# Fitting a minibinder to an acidic helical surface

How does a small protein grip a surface crowded with glutamates and glutamines? Such side chains are comfortable in water, and a binder that covers them has to make up for the water it displaces. That is the problem posed by this site on a DUF2564 domain-containing protein from Paenibacillus, whose helices mix acidic and polar groups with alanines and other aliphatic residues.

The target sequence: MSRYDSSLQSQNPISQAQNSVEKAHNAVKQAESHPSGQMIEQAEAAVEKAQRSIEQASLSHNQEPVQLAADMLAEDESSLHSLKPIEE

The starting minibinder, 88 residues long: SLAYIKKMIDEASSHQERMEAARELKAYAKAAKKLGLVSDEIINLLISLREKLKKYRDEYIAAGLKINASLTKINILRASILIESLLN

Co-folded model of the target and the binder:
Amino acid sequence: MSRYDSSLQSQNPISQAQNSVEKAHNAVKQAESHPSGQMIEQAEAAVEKAQRSIEQASLSHNQEPVQLAADMLAEDESSLHSLKPIEE
Amino acid sequence: SLAYIKKMIDEASSHQERMEAARELKAYAKAAKKLGLVSDEIINLLISLREKLKKYRDEYIAAGLKINASLTKINILRASILIESLLN
Repeated sequence: MSRYDSSLQSQNPISQAQNSVEKAHNAVKQAESHPSGQMIEQAEAAVEKAQRSIEQASLSHNQEPVQLAADMLAEDESSLHSLKPIEE
Repeated sequence: SLAYIKKMIDEASSHQERMEAARELKAYAKAAKKLGLVSDEIINLLISLREKLKKYRDEYIAAGLKINASLTKINILRASILIESLLN
């Protein structure tokens, strides 16, 4: 049971999307603290990965957690959009 | 190639196709920036894509397709950031 929890988590598209959105949120918060070109690029990559996970999860019947994840991700992207890179 | 990506944008009809076309142009434009190969054609195509995505977002909102609208909004914001980056 517990010895393959990570494999079970990888098989659940909604859980994958939620995890990816959390990682993207953390990356965006880091970029807000240190808006270097590298931090912004890392946050952009995390948001892109989360978008793909949401697209996969949106094929499920359970739309409500997917909608919440998508709304959270869109808000994070809006925050990222407002950042001005220090090293332009 | 940029011609293939333009075809993807022009022919995209499903939500999945529209999001994939946006991702492909973004990847191409970022690669072009790193290689110093940015052109007016890339910038104009990004602008054209962004305008199409705004129309898709509005259509999704009117249709009650909130997940699609949120994902489309992320691509609109990403295109705006990229256009600014390429013009500076």

All structures and changes in binding here are computed, not measured. A script picks the replacements, and each variant is built on and compared with the template, meaning the best design so far. The binder meets the target with its helices 2 and 4.

## p.Ala22Leu

Binder Ala22, in helix 2, makes no lasting contact with the target. With p.Ala22Leu, is binding tightened or loosened?

Tightened, the prediction says, and this variant becomes the template. Leu22 has no regular partner on the target either, but nearby contacts shift. Binder His15 gains a hydrogen bond to target Glu55 as binder Arg23 loses its salt bridge there, and binder Lys30 switches from target Glu44 to Glu41. The larger side chain may adjust how helix 2 sits.

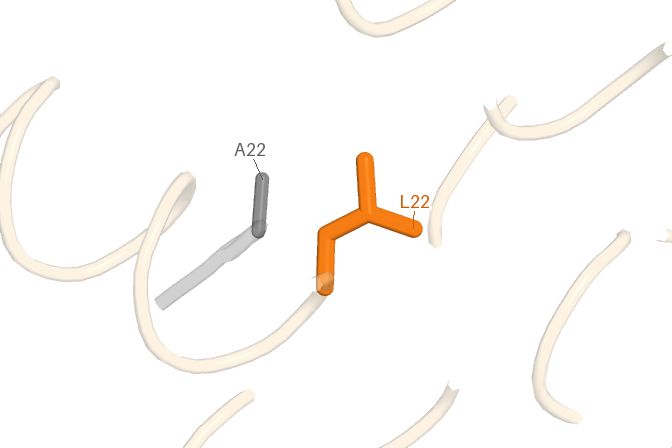
The p.Ala22Leu site, with the old side chain gray and the new one orange; target residues are blue in close-ups, though none is near enough to draw here. Here and below, any dashes link polar atoms that lie close in one sampled model; the text goes by what most predictions agree on, which may be fewer bonds.

## p.Leu65Gln + p.Lys66Tyr + p.Arg78Lys

Binder Leu65 lies in a loop, without a steady target partner. In helix 4, Lys66 rests against target Gln67, while Arg78 forms salt bridges with target Glu44 and Glu48, touches Glu77 and hydrogen-bonds to Gln51. Does this variant lose affinity?

No, it gains predicted affinity, and all three replacements carry forward. Gln65 stays out of the interface, Tyr66 only grazes Gln67, and Lys78 keeps just the Glu44 bridge. Binder Ile67 now reaches target Gln63, and binder Ser70 hydrogen-bonds to target Gln67. Helix 4 may be better seated, but no single replacement can take the credit.

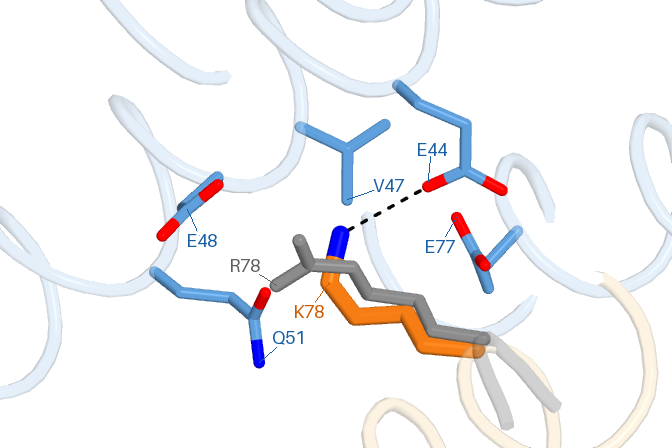
The p.Arg78Lys replacement beside target Glu44, Val47, Glu48, Gln51 and Glu77.

## p.Arg23Tyr

Binder Arg23, in helix 2, pairs with target Glu48 but also lies near the positive charge of target Arg52. Which binds more strongly, p.Arg23Tyr or the template?

The template does, as modelled. Tyr23 leans on Glu48 without a salt bridge. Losing that bridge probably costs more than is gained by relieving the repulsion, even with a new pairing between binder Glu20 and target Arg52.

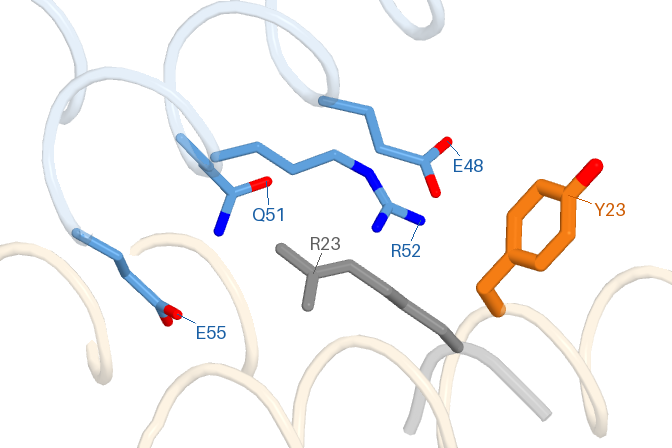
The p.Arg23Tyr replacement with target Glu48, Gln51, Arg52 and Glu55.

## p.Leu77Lys

On helix 4, binder Leu77 nestles against target Glu77, Ser78 and His81. Would p.Leu77Lys be worth keeping?

No, predicted binding declines sharply. Lys77 still touches Glu77 and His81, but it loses Ser78 and forms no salt bridge. Binder Lys78 also gives up its bridge to target Glu44. Despite the nearby acid, this spot seems to prefer nonpolar packing to a charge.

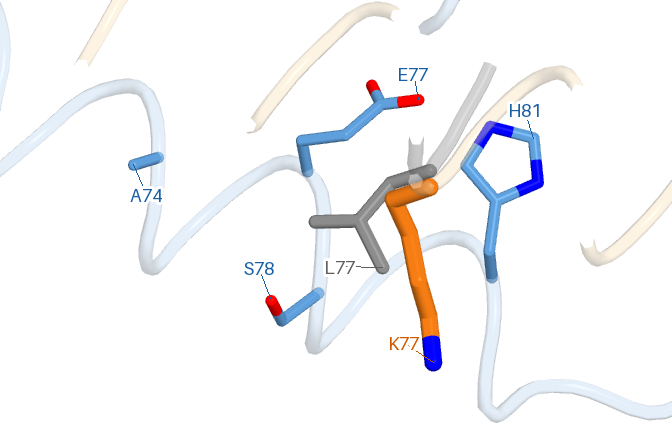
The p.Leu77Lys replacement among target Ala74, Glu77, Ser78 and His81.

## p.Ile74Phe

Binder Ile74, midway along helix 4, fits among target Gln51, Leu73, Ala74 and Glu77. What affinity change is expected for p.Ile74Phe?

A large decrease. The binder can no longer be placed reliably on the target, so its new contacts are unknown. A rigid aromatic ring may be too bulky for the space that isoleucine fills.

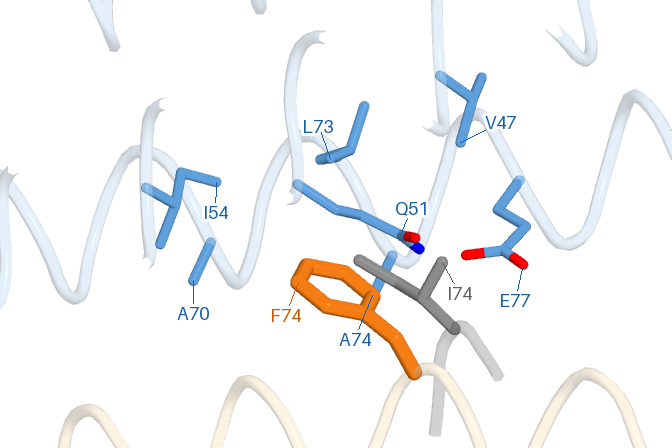
The p.Ile74Phe replacement with target residues including Gln51, Ile54, Leu73, Ala74 and Glu77.

## p.Ile74Gln

Here the same binder isoleucine, lying against target Leu73 and Ala74, becomes a flexible, polar glutamine. Does p.Ile74Gln tighten binding or loosen it?

It loosens it greatly in the prediction, and no trustworthy arrangement emerges. Bulk alone is unlikely to explain this one. An amide needs hydrogen-bond partners when buried, and these aliphatic side chains offer none.

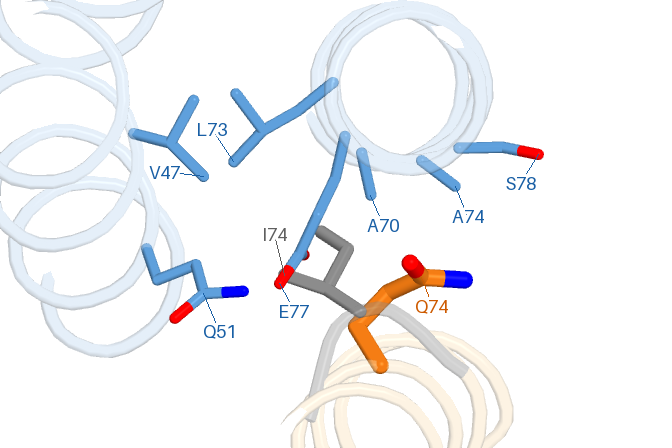
The p.Ile74Gln replacement with target residues including Gln51, Leu73, Ala74 and Glu77.

## p.Arg23Asp

This replacement reverses the charge of binder Arg23, which bridges to target Glu48 and sits close to target Arg52. Does the p.Arg23Asp variant lose affinity?

Yes, computed affinity is lost. Asp23 does form a salt bridge with Arg52, but the Glu48 bridge goes, as does the one from binder Lys78 to target Glu44. Together with the tyrosine result, this suggests that matching the broadly acidic surface matters more than accommodating one target arginine.

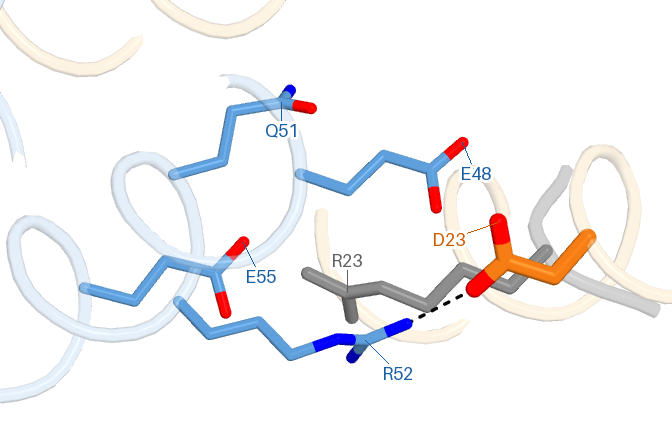
The p.Arg23Asp replacement with target Glu48, Gln51, Arg52 and Glu55.

## p.Ser70Gly

Binder Ser70, in helix 4, sits against target Ala70 and hydrogen-bonds to target Gln67 and Asp71. Rank p.Ser70Gly against the template: which binds more strongly?

The template, by a wide predicted margin, and the variant's position on the target is uncertain. Glycine removes the hydroxyl and also tends to destabilize helices, so both effects may contribute.

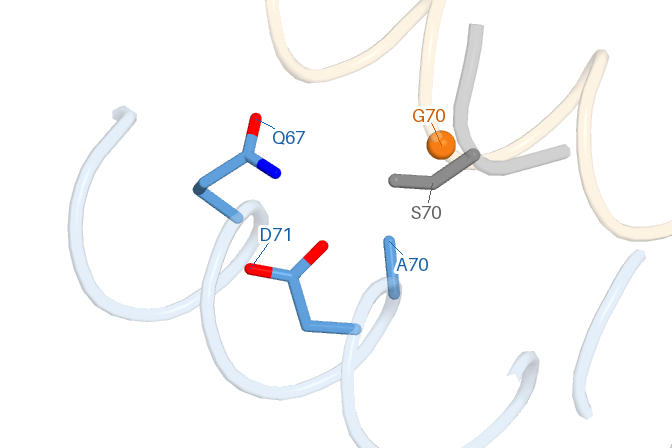
The p.Ser70Gly replacement next to target Gln67, Ala70 and Asp71.

## p.Ser80Met

Farther along helix 4, binder Ser80 touches target His81. If p.Ser80Met were adopted, would it help binding?

No, modelled binding declines. Met80 still touches His81, and binder Lys78 even adds contacts with target Glu48 and the backbone of Glu44. The contacts do not explain the decline.

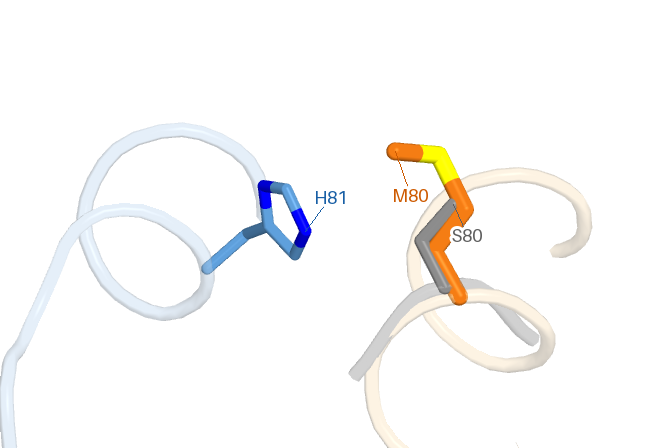
The p.Ser80Met replacement beside target His81.

## p.Ile67Leu

Near the start of helix 4, binder Ile67 lies against target Gln63, Val66 and Gln67, with a backbone hydrogen bond to Gln67. What is the expected affinity change for p.Ile67Leu?

A steep decrease. Leu67 keeps the hydrogen bond and the Val66 contact, but its packing moves from Gln63 and Gln67 to target Ser58. Along the helix, binder Ser70, Ile74 and Leu77 lose their contacts with target Ala70, Glu77 and His81, respectively. Moving one side-chain branch appears enough to disturb the fit several turns away.

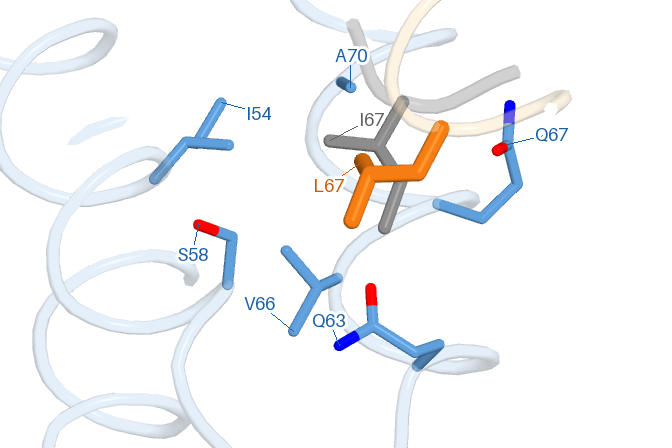
The p.Ile67Leu replacement with target residues including Ser58, Gln63, Val66 and Gln67.

## p.Ile74His

This variant puts an imidazole ring where binder Ile74 meets target Gln51, Leu73, Ala74 and Glu77. With p.Ile74His, is binding tightened or loosened?

Much loosened, going by the prediction, which yields no dependable binding geometry. Histidine is both ring-shaped and polar. Read alongside phenylalanine and glutamine, it suggests that this position needs a compact aliphatic side chain.

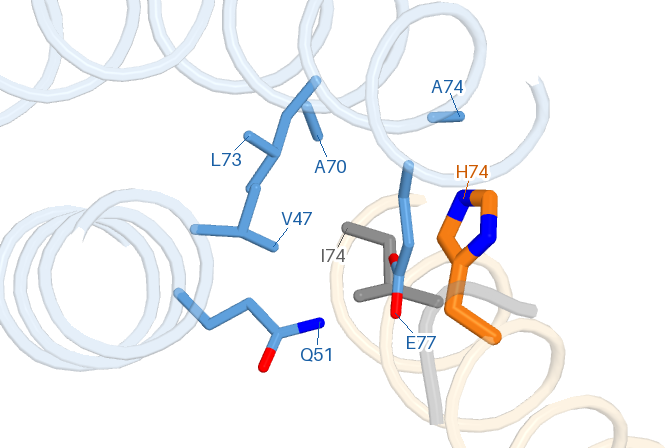
The p.Ile74His replacement among target Val47, Gln51, Ala70, Leu73, Ala74 and Glu77.

## p.Lys30Ala + p.Ile67Trp + p.Leu77Met

Binder Lys30, in helix 2, pairs with target Glu41. On helix 4, Ile67 contacts target Gln63, Val66 and Gln67, and Leu77 contacts target Glu77, Ser78 and His81. Does replacing all three cost affinity?

Yes, a great deal of predicted affinity is lost, and the complex is too uncertain to read contacts from. Tryptophan is a plausible culprit, given how position 67 responds even to leucine, but the three effects cannot be separated.

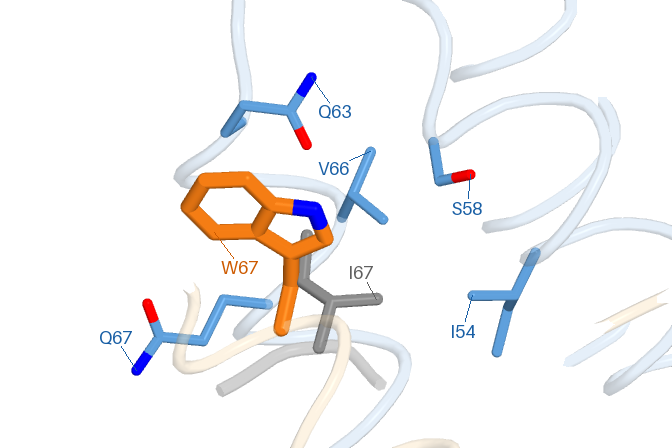
The p.Ile67Trp replacement with target Ile54, Ser58, Gln63, Val66 and Gln67.

## p.Leu25Phe

Binder Leu25 belongs to helix 2 and has no persistent contact with the target. Between p.Leu25Phe and the template, which binds more strongly?

The variant is predicted to be stronger, and it becomes the template. Phe25 does not engage the target either, though binder Gln16 now touches target Arg52. The ring might improve packing within the binder, but the interface contacts offer little explanation.

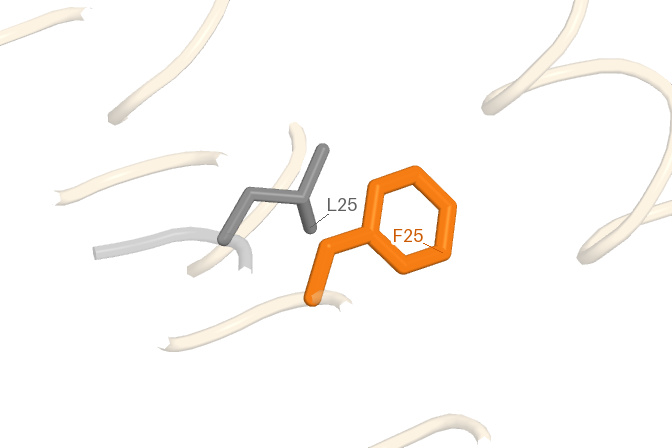
The p.Leu25Phe replacement, with no target residue near enough to draw.

## p.Glu84Leu

Toward the end of helix 4, binder Glu84 rests on target His81 and hydrogen-bonds to it. Would p.Glu84Leu be worth adopting?

No, computed binding declines. The binder docks differently, with Leu84 against target Ala31, Glu32 and Ile40. Swapping a polar contact for a greasy side chain at the rim may encourage this other arrangement.

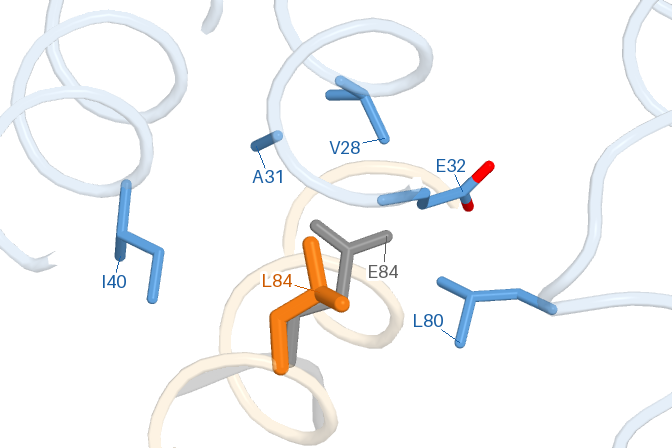
The p.Glu84Leu replacement, with the old binder laid onto the new pose, near target Val28, Ala31, Glu32, Ile40 and Leu80.

## p.Leu71Gln + p.Leu77His + p.Ser80Ala

All three positions lie on binder helix 4. Leu71 meets target Gln51 and Ile54, Leu77 meets target Glu77, Ser78 and His81, and Ser80 also touches His81. What affinity change is expected?

A large decrease, with no reliable placement of the binder. Making two leucines polar probably erodes the helix's nonpolar face, although no one replacement can be blamed.

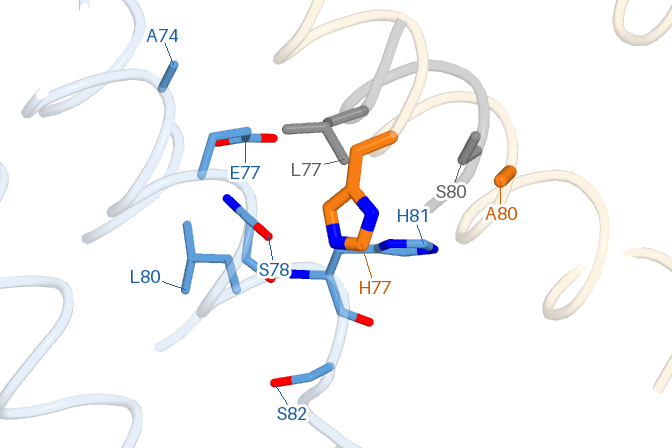
The p.Leu77His + p.Ser80Ala replacements, with the variant laid onto the earlier design's pose, near target residues including Glu77, Ser78 and His81.

## p.Lys30Asn

Binder Lys30 reaches from helix 2 to form a salt bridge with target Glu41. With a shorter, neutral asparagine there, is binding tightened or loosened?

Seemingly neither: predicted binding is about the same, and the template keeps its lysine. Asn30 makes no lasting target contact, but binder Lys26 picks up a bridge to Glu41, which may offset the loss.

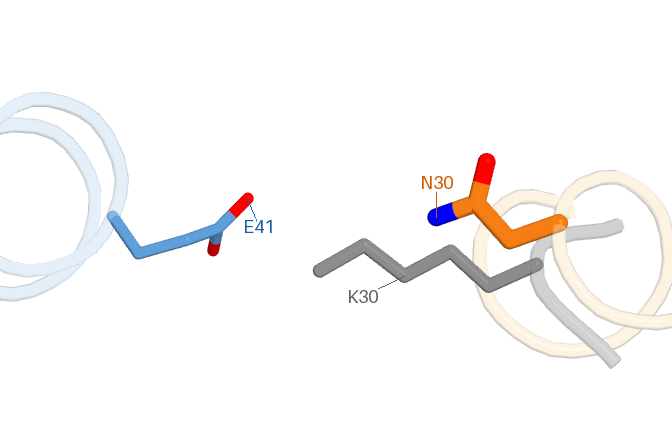
The p.Lys30Asn replacement with target Glu41.

## p.Met19Arg

Binder Met19, in helix 2, lies against target Glu48 and Gln51. Does the p.Met19Arg variant lose affinity?

No, it is predicted to gain affinity, and the replacement is kept. Arg19 still touches Gln51 and forms salt bridges with target Glu48 and Glu55, while lying against the like-charged target Arg52. Binder His15 also regains its hydrogen bond to Glu55. Arginine's long stem probably preserves some of methionine's packing, while attraction to the glutamates outweighs the repulsion.

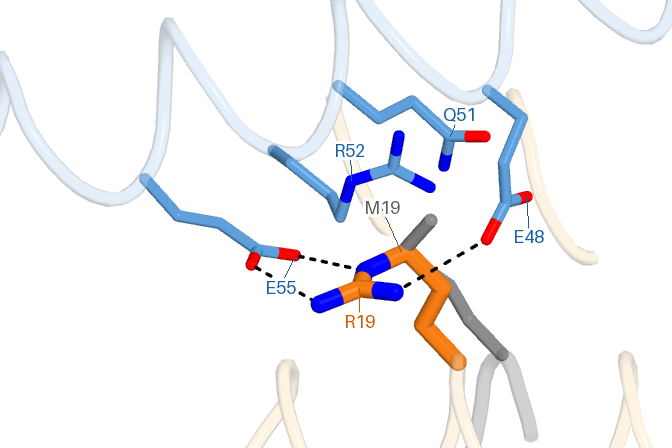
The p.Met19Arg replacement among target Glu48, Gln51, Arg52 and Glu55.

## The resulting design

The best design overall carries p.Met19Arg + p.Ala22Leu + p.Leu25Phe + p.Leu65Gln + p.Lys66Tyr + p.Arg78Lys. It is predicted to bind far better than the starting design, and its interface is modelled with confidence.

Its sequence: SLAYIKKMIDEASSHQERREALREFKAYAKAAKKLGLVSDEIINLLISLREKLKKYRDEYIAAGQYINASLTKINILKASILIESLLN

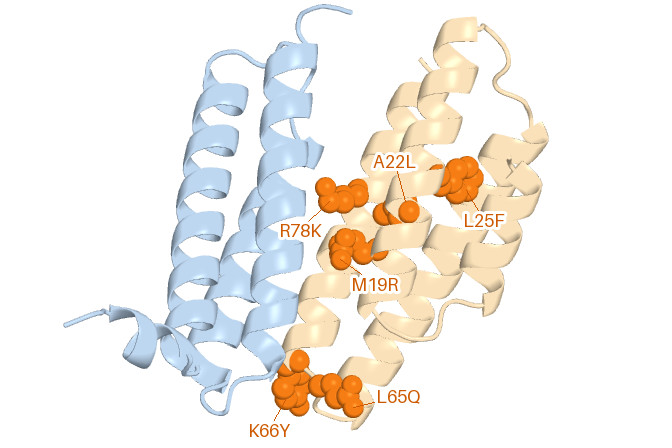
The whole final complex, with the target pale blue, the binder pale orange and side chains that differ from the start shown as orange spheres.

## What this target wants from a binder

The predictions favor a closely fitted, mostly aliphatic face on binder helix 4. That means isoleucine at 67 and 74, leucine at 77, and serine at 70 to hydrogen-bond with target Gln67 and Asp71. Binder Leu71 and Ile81 extend this face, though neither is tested alone. Beside target His81, the binder's polar Ser80 and Glu84 fare better than the hydrophobic replacements tried.

Alongside that face, the predictions favor long, positive side chains: binder Arg19 between target Glu48 and Glu55, binder Arg23 near Glu48, and lysines facing target Glu41 and Glu44, although binder Lys30 appears dispensable. Larger hydrophobic residues at binder positions 22 and 25 also help, apparently indirectly.

They argue against rings or polar groups at binder position 74, leucine at 67, glycine at 70, lysine at 77, and giving up the positive charge at 23. On this acidic surface, added positive charge seems to pay where it can form salt bridges without disturbing the nonpolar fit.